Interviewer: What surface of the target does this binder cover?

Designer: A hydrophobic patch with polar and charged edges, formed mainly by helices and strands of an OmpA family protein from Sphingomonadales. The 80-residue minibinder meets it with its second and third helices. All structures and outcomes here are computed predictions, with no experiment behind them.

Interviewer: The target sequence is: MMRKFAAFALAALLAACQTVPPQTGFSPKQAAALEEAGFHREGENYELGLSDKVLFEFDKSDLTGEATQVIDHLAAVFVSVDIHGAGVQGHTDALGSDEYNQKLSERRALAVRGELVRAGLIPAEVRAQGFGETRPVASNETDEGRAQNRRVVIVVTPADAIPLTN

The starting binder is: MSELLKKLESEIKERERIVEENIDSEAIDFYLIFYIMLQIELKKAKENGASEEELEKIRRFIRRAVSVYRSAQRRLRRRQ

Predicted starting complex, target first:
């Protein structure tokens, strides 16, 4: 049953004195920690994009030692401010077949997810998805653009930042 | 610790130069890794009993690195 709008307005006024208003984003502590860790606000989410070259050995989906340290640090940051989950999105450039790129992006997203889980996040709260070449952020016609497209994006949504009940 | 601090200072100067000369997403991402490694070094130094003076030097490196990283991200977005 949907709550009455008048009741929400009154509750919001009272909440300014005693309780946090309904979730519309991230707490100041969460926002500060994410920004300090390198995330930027993108719409209603926080996102951190890392190039595949930083994260993986050439043409592989195994994390480098440095990448592992970065992911472990991010997981520790999330836990420290009660961020329970994240989305991990894999992306490629447009070179290669669609099927190859889809599978590669999925494996890479799963590798980052796996490390987040090993570092302390709850498996059910970490999502992984490959997008292959379908979500470019730069031109696939240049080396520089393709390098920007070959990336993994870690996404933290407001839902990931709501304390888990019970 | 003195040798570590000299190494970190040298590394931050080199990393800043690379980002300033070659503004692209990969250079910025490598700089982020360096920034996070500084936070790891601070934690290790605390665990090993480093003096507050030594810890504060590492904290200053961290603050400098955050500023460079944020500036580089803004510059990259403007190129797009």
């Amino acid at each position: 049953m949907m709550r009455k709008f008048a009741a929400f307005a009154l509750a919001a006024l009272l909440a300014a004195c005693q309780t946090v208003p309904p979730q519309t984003g991230f707490s100041p502590k969460q926002a500060a920690a994410l920004e300090e860790a390198g995330f930027h606000r993108e719409g209603e989410n926080y996102e951190l994009g890392l190039s595949d070259k930083v994260l993986f050995e050439f043409d592989k989906s195994d994390l480098t030692g440095e990448a592992t340290q970065v992911i472990d640090h991010l997981a520790a940051v999330f836990v420290s401010v009660d961020i329970h989950g994240a989305g991990v999105q894999g992306h490629t450039d447009a070179l290669g077949s669609d099927e190859y790129n889809q599978k590669l992006s999925e494996r890479r997203a799963l590798a980052v997810r796996g490390e987040l889980v090993r570092a302390g996040l709850i498996p059910a709260e970490v999502r992984a998805q490959g997008f292959g070449e379908t979500r470019p952020v730069a031109s696939n016609e240049t080396d520089e653009g393709r390098a920007q497209n070959r990336r993994v994006v870690i996404v933290v949504t407001p839902a990931d930042a709501i304390p888990l009940t019970n | 610790m003195s040798e570590l601090l000299k190494k970190l200072e040298s590394e931050i100067k080199e990393r800043e130069r690379i980002v300033e000369e070659n503004i692209d997403s990969e250079a910025i991402d490598f700089y982020l890794i360096f920034y996070i490694m500084l936070q790891i070094e601070l934690k290790k130094a605390k665990e090993n009993g480093a003096s507050e003076e030594e810890l504060e030097k590492i904290r200053r490196f961290i603050r400098r690195a955050v500023s460079v990283y944020r500036s580089a991200q803004r510059r990259l977005r403007r190129r797009q």

Each step alters the template, meaning the best design so far. What does Glu26→Thr + Asp29→Val + Phe30→Val do?

Designer: Predicted affinity is much lower, so the template stays. In it, binder Asp29 hydrogen-bonds to target Ser51, while Glu26 and Phe30 rest against the target's Lys53 and Val54. Valine's side chain cannot hydrogen-bond, which may matter, but the variant cannot be placed reliably and no single replacement can be blamed.

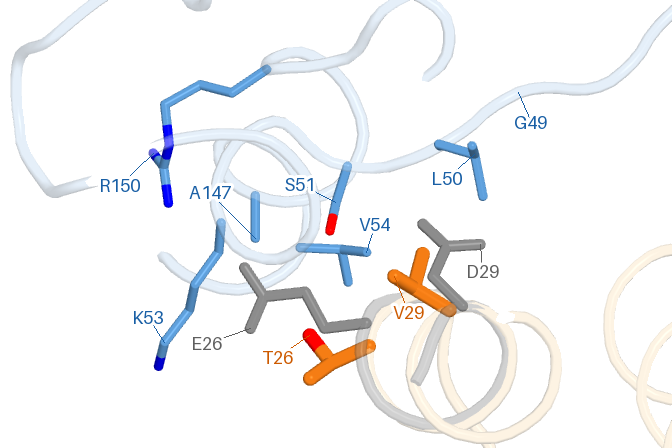
Asp29→Val + Glu26→Thr overlaid on the earlier pose near target Ser51, Lys53 and Val54, with old side chains gray, new ones orange and target residues blue. Only one of the repeated predictions is pictured each time, with dashes for its possible hydrogen bonds; a bond that most other predictions lack is treated as absent in the text.

Interviewer: What about Tyr35→Phe?

Designer: Predicted affinity is much higher, and this becomes the template. Removing the hydroxyl gives up a hydrogen bond to the backbone of target Glu36, and the ring settles against target Ala37. Binder Ile36, Met37 and Ile40 gain contacts with target Ala37, Glu66 and His73, respectively. Perhaps the helix seats better without a hydroxyl to satisfy.

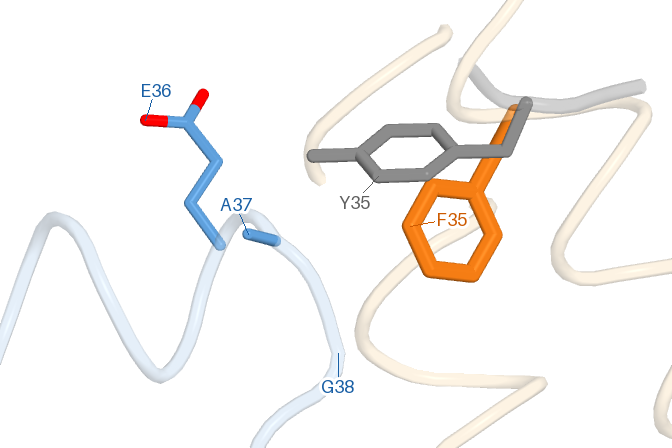
Tyr35→Phe beside target Glu36, Ala37 and Gly38.

Interviewer: And Leu32→Lys + Ile33→Ser?

Designer: The pair gives far lower predicted affinity and is dropped. In the template, Leu32 touches target Leu48 and Leu50, and Ile33 touches target Glu66 and Val70. A charge and a small polar group probably suit this largely greasy surface poorly, though the variant has no trustworthy placement to inspect.

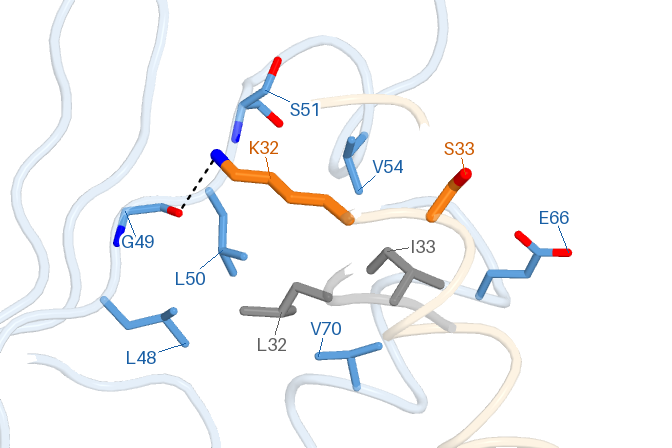
Leu32→Lys + Ile33→Ser with target Leu48, Leu50, Glu66 and Val70.

Interviewer: How does Gln39→His + Leu76→Tyr + Arg77→Tyr fare?

Designer: Much lower in predicted affinity, so none is kept. Binder Gln39 hydrogen-bonds to target His73 and the Glu36 backbone, whereas histidine merely leans on His73. Binder Tyr76 gains hydrogen bonds to target Glu144 and Gln148, but position 77 leaves target His40, and the second helix sheds other contacts. Those losses may outweigh the new bonds.

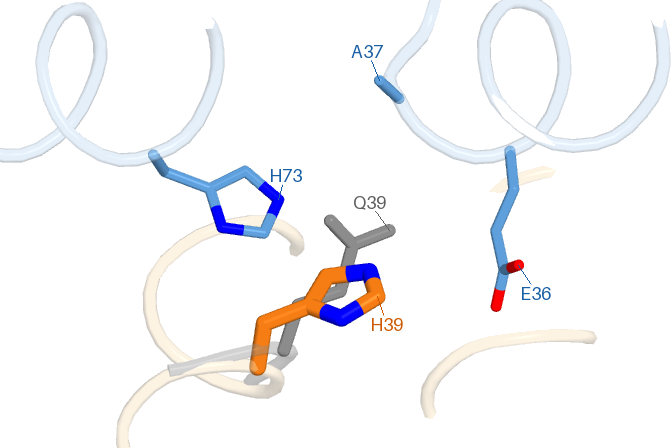
Gln39→His near target Glu36, Ala37 and His73.

Interviewer: What happens with Val66→Leu alone?

Designer: Predicted affinity is far lower, and the template is unchanged. Valine sits against target Glu36, while the longer leucine only grazes that area. Binder Ile33 and Met37 lose target Glu66, and binder Ile36 loses target Ala37. Other contacts form, suggesting that in this template the replacement shifts how the binder sits.

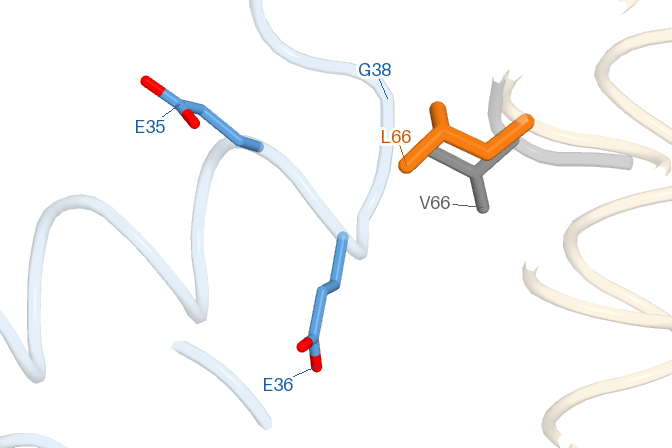
Val66→Leu beside target Glu35, Glu36 and Gly38.

Interviewer: And Asp24→Thr + Asp29→Ser + Leu32→Tyr?

Designer: This step brings higher predicted affinity, and all three carry forward. Binder Tyr32 keeps leucine's contacts with target Leu48 and Leu50 and adds a hydrogen bond to the Ala37 backbone. Binder Ser29 retains the bond to target Ser51's backbone without carrying a charge. Thr24 reaches target Glu144, where aspartate had no steady partner, and binder Glu26 gains a salt bridge to target Arg150. Any of these could contribute.

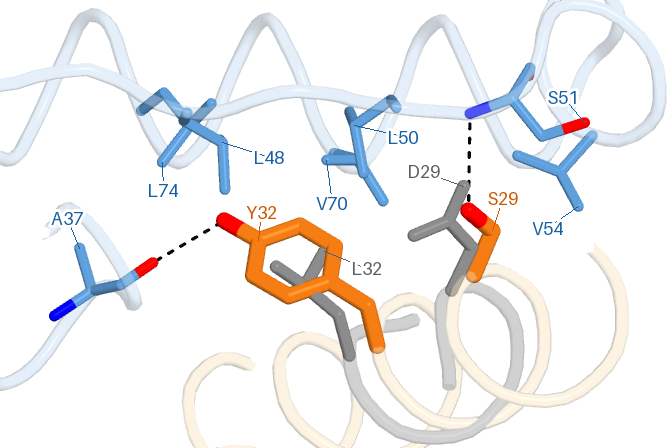
Leu32→Tyr + Asp29→Ser with target Ala37, Leu48, Leu50 and Ser51.

Interviewer: What comes of Ile33→Phe + Gln73→Phe?

Designer: Higher predicted affinity, and a new template. Binder Phe33 keeps isoleucine's contacts with target Val54, Glu66 and Val70 and extends to Leu50 and Ala67, plausibly filling the patch better. Position 73, previously without a steady contact, now lies against target His40, and binder Arg77 forms a salt bridge with target Glu42. This step cannot separate the two rings' contributions.

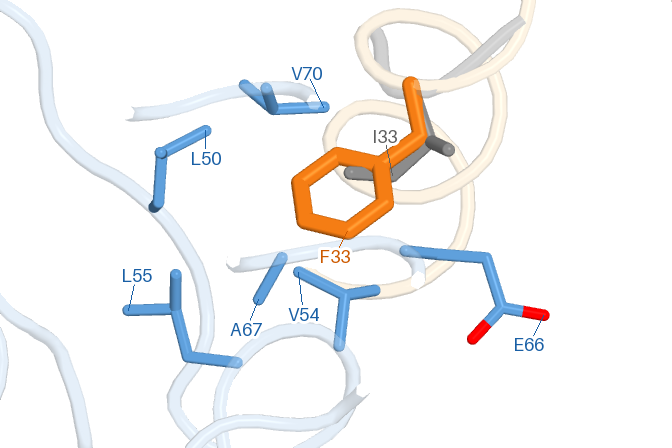
Ile33→Phe among target Leu50, Val54, Glu66, Ala67 and Val70.

Interviewer: What about Phe30→Pro + Phe33→Ile?

Designer: Predicted affinity is lower, so both phenylalanines stay. Phe30 covers target Lys53 and Val54, but proline only brushes Val54, and Ile33 gives up target Leu50 and Ala67. Binder Ser29 also loses its bond to the target's Ser51 backbone. Reduced coverage and proline's tendency to distort helices are both possible causes.

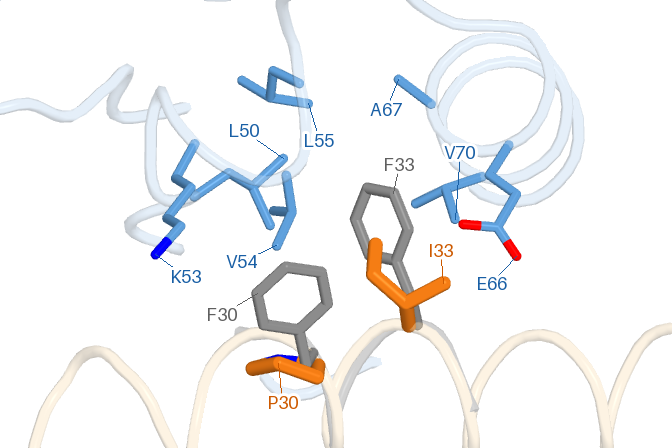
Phe30→Pro + Phe33→Ile with target Leu50, Lys53, Val54 and Ala67.

Interviewer: And Ile36→Tyr + Leu76→Ala?

Designer: That variant is set aside, with much lower predicted affinity. Tyrosine touches target Val70 and His73 just as isoleucine does, while alanine loses leucine's contact with target Gln148. The bulky ring may fit awkwardly, or the lost contact may matter; the contacts alone don't explain so large a drop.

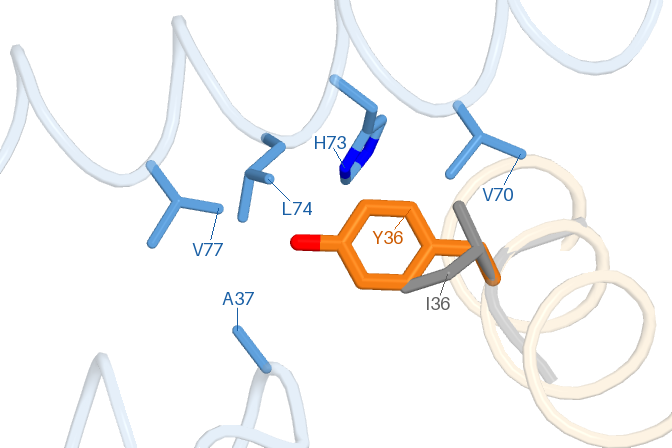
Ile36→Tyr near target Val70, His73 and Leu74.

Interviewer: How does Phe30→Asp + Tyr69→Glu + Gln80→Arg turn out?

Designer: Its predicted affinity is lower, and the template holds. Binder Arg80 keeps the hydrogen bond to target Gln148 and reaches Val137. However, Asp30 scarcely meets target Val54 and loses Lys53, while Glu69 leaves target Gly38 and only skims His40. Exchanging rings for acids probably costs more than arginine adds.

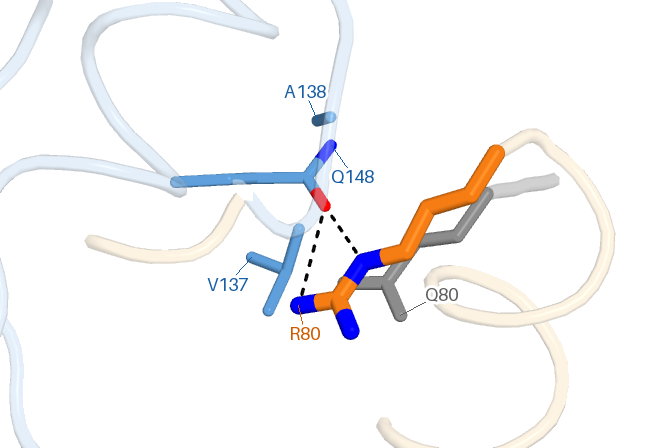
Gln80→Arg beside target Val137, Ala138 and Gln148.

Interviewer: What does Phe35→His + Ile36→Leu + Arg70→Asn do?

Designer: It makes predicted affinity much lower and is discarded. Binder His35 hydrogen-bonds to the target's Glu36 backbone, as tyrosine did, again suggesting that a polar ring is unhelpful here. But Asn70 also trades arginine's bond to the target's Glu35 backbone for one to His40. Leu36 retains target Val70 and His73, while binder Ile40 loses His73, so the cause remains uncertain.

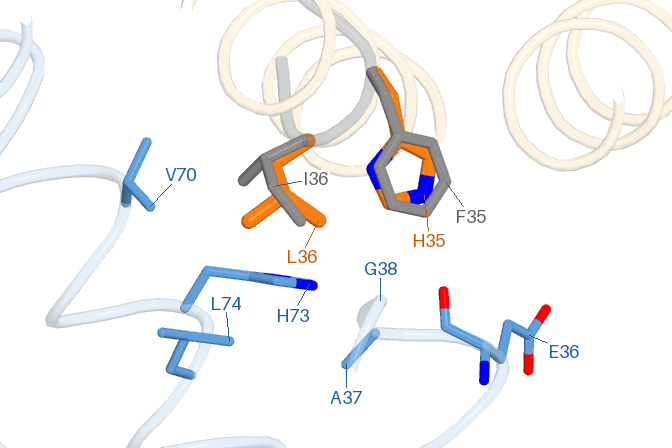
Phe35→His + Ile36→Leu with target Glu36, Ala37, Val70 and His73.

Interviewer: And Glu11→Gln + Glu26→Asp + Val66→Leu?

Designer: Predicted affinity is higher, and all three enter the template. The shorter Asp26 exchanges a salt bridge with target Arg150 for a hydrogen bond to target Ser51, staying against Lys53. Binder position 11 has no steady contact either way. Leu66 now meets target Glu36, which valine no longer reached. Since Val66→Leu alone hurt an earlier template, either its effect depends on its surroundings or the other replacements outweigh it.

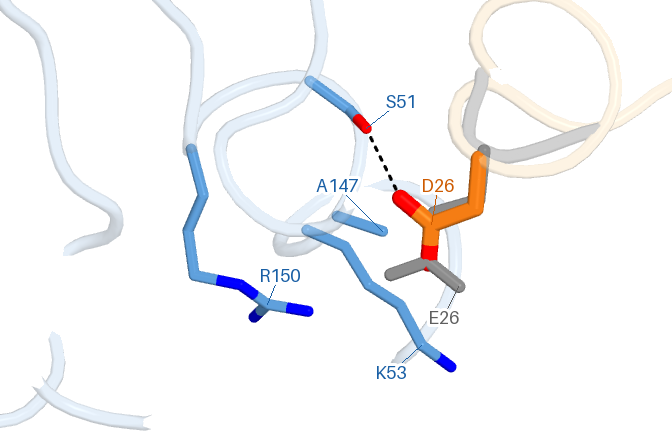
Glu26→Asp near target Ser51, Lys53 and Arg150.

Interviewer: What about Phe30→Glu + Arg78→Ala?

Designer: Predicted affinity is about the same, so the template stays. Binder Glu30 keeps contact with target Val54 and forms a salt bridge with Lys53, which may compensate for the missing ring. The shorter aspartate made no such bridge. Binder position 78 has no steady partner before or after.

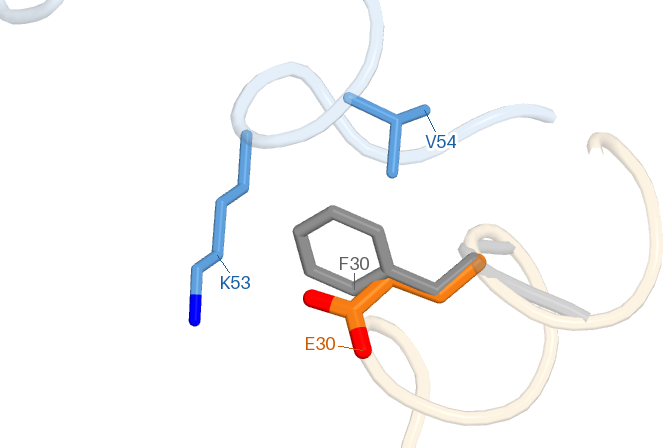
Phe30→Glu beside target Lys53 and Val54.

Interviewer: How does Ile36→Leu + Leu76→Asn + Arg77→Tyr compare?

Designer: It has lower predicted affinity and is not kept. Leu36 holds target Val70 and His73 and adds Leu74. Yet Asn76 only grazes target Gln148, where leucine sat closely, and Tyr77 touches that glutamine in place of arginine's salt bridge to target Glu42. The third helix's losses could explain this, although leucine's shape at 36 may also count.

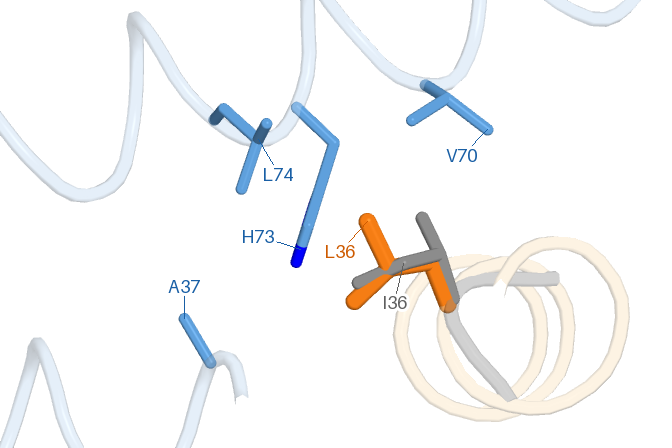
Ile36→Leu with target Val70, His73 and Leu74.

Interviewer: And Ser25→Asp + Phe33→Leu + Ile36→Val?

Designer: Predicted affinity comes out lower, leaving the template in place. Position 25 loses its backbone hydrogen bond to target Glu144, and Leu33 falls short of target Leu50 and Ala67. Val36 keeps isoleucine's partners, but binder Ile40 loses target His73, and binder Gln39 its bond to target Glu36. The smaller hydrophobic side chains seem to cover the patch less fully.

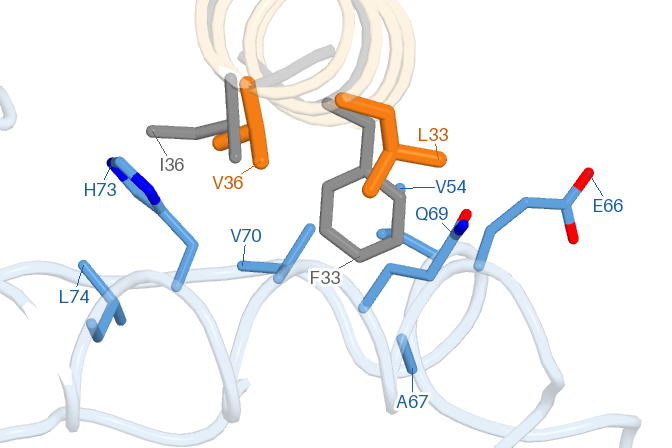
Phe33→Leu + Ile36→Val near target Val54, Glu66, Val70 and His73.

Interviewer: What happens with Phe30→Trp + Gln80→Lys?

Designer: Predicted affinity is essentially unchanged, and neither is adopted. Trp30 touches target Val54 but not Lys53, and Lys80 loses glutamine's hydrogen bond to target Gln148. Both binder positions appear to allow some variation.

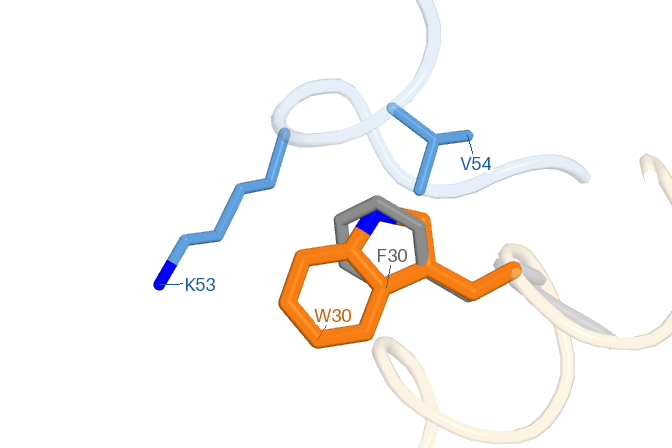
Phe30→Trp beside target Lys53 and Val54.

Interviewer: Which design is best overall?

Designer: The template reached with Glu11→Gln + Glu26→Asp + Val66→Leu. It also carries Asp24→Thr + Asp29→Ser + Leu32→Tyr + Ile33→Phe + Tyr35→Phe + Gln73→Phe. Its predicted affinity is much higher than the starting binder's, and its interface is modelled with confidence.

Its sequence is: MSELLKKLESQIKERERIVEENITSDAISFYYFFFIMLQIELKKAKENGASEEELEKIRRFIRRALSVYRSAFRRLRRRQ

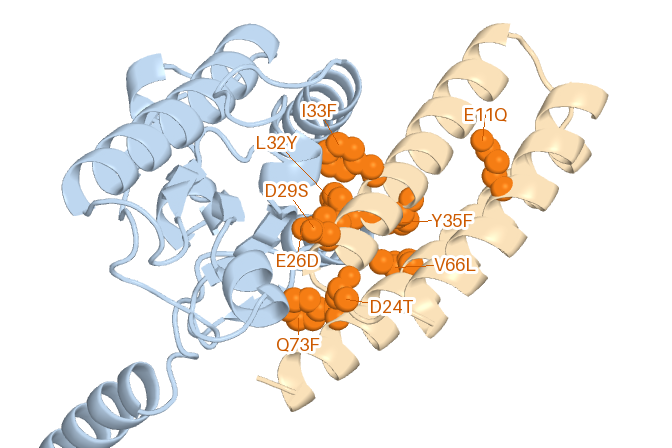
The final complex, with the target pale blue, the binder pale orange and side chains that differ from the start as orange spheres.

Interviewer: So what does this target want from a binder?

Designer: The predictions favor a largely hydrophobic face on the binder's second helix. Phe35 against target Ala37 is the only gain isolated by a single replacement. Grouped replacements support Tyr32 over target Leu48 and Leu50, Phe33 spanning target Leu50, Val54 and Val70, and Ile36 against target Val70 and His73.

Around that core, they favor short polar side chains at binder positions 26 and 29 for target Ser51, and Gln39 bonding to target Glu36 and His73. Position 30 accepts an aromatic ring or glutamate. On the third helix, the favored design sets Arg70, Phe73, Leu76 and Arg77 against target Glu35, His40, Gln148 and Glu42, respectively.

They argue against lysine at binder position 32 combined with serine at 33, smaller side chains at 33, polar rings at 35, proline or aspartate at 30, and replacing Ile36 or Leu76. Most of those warnings come from combined replacements, so each needs judging in the template that will carry it.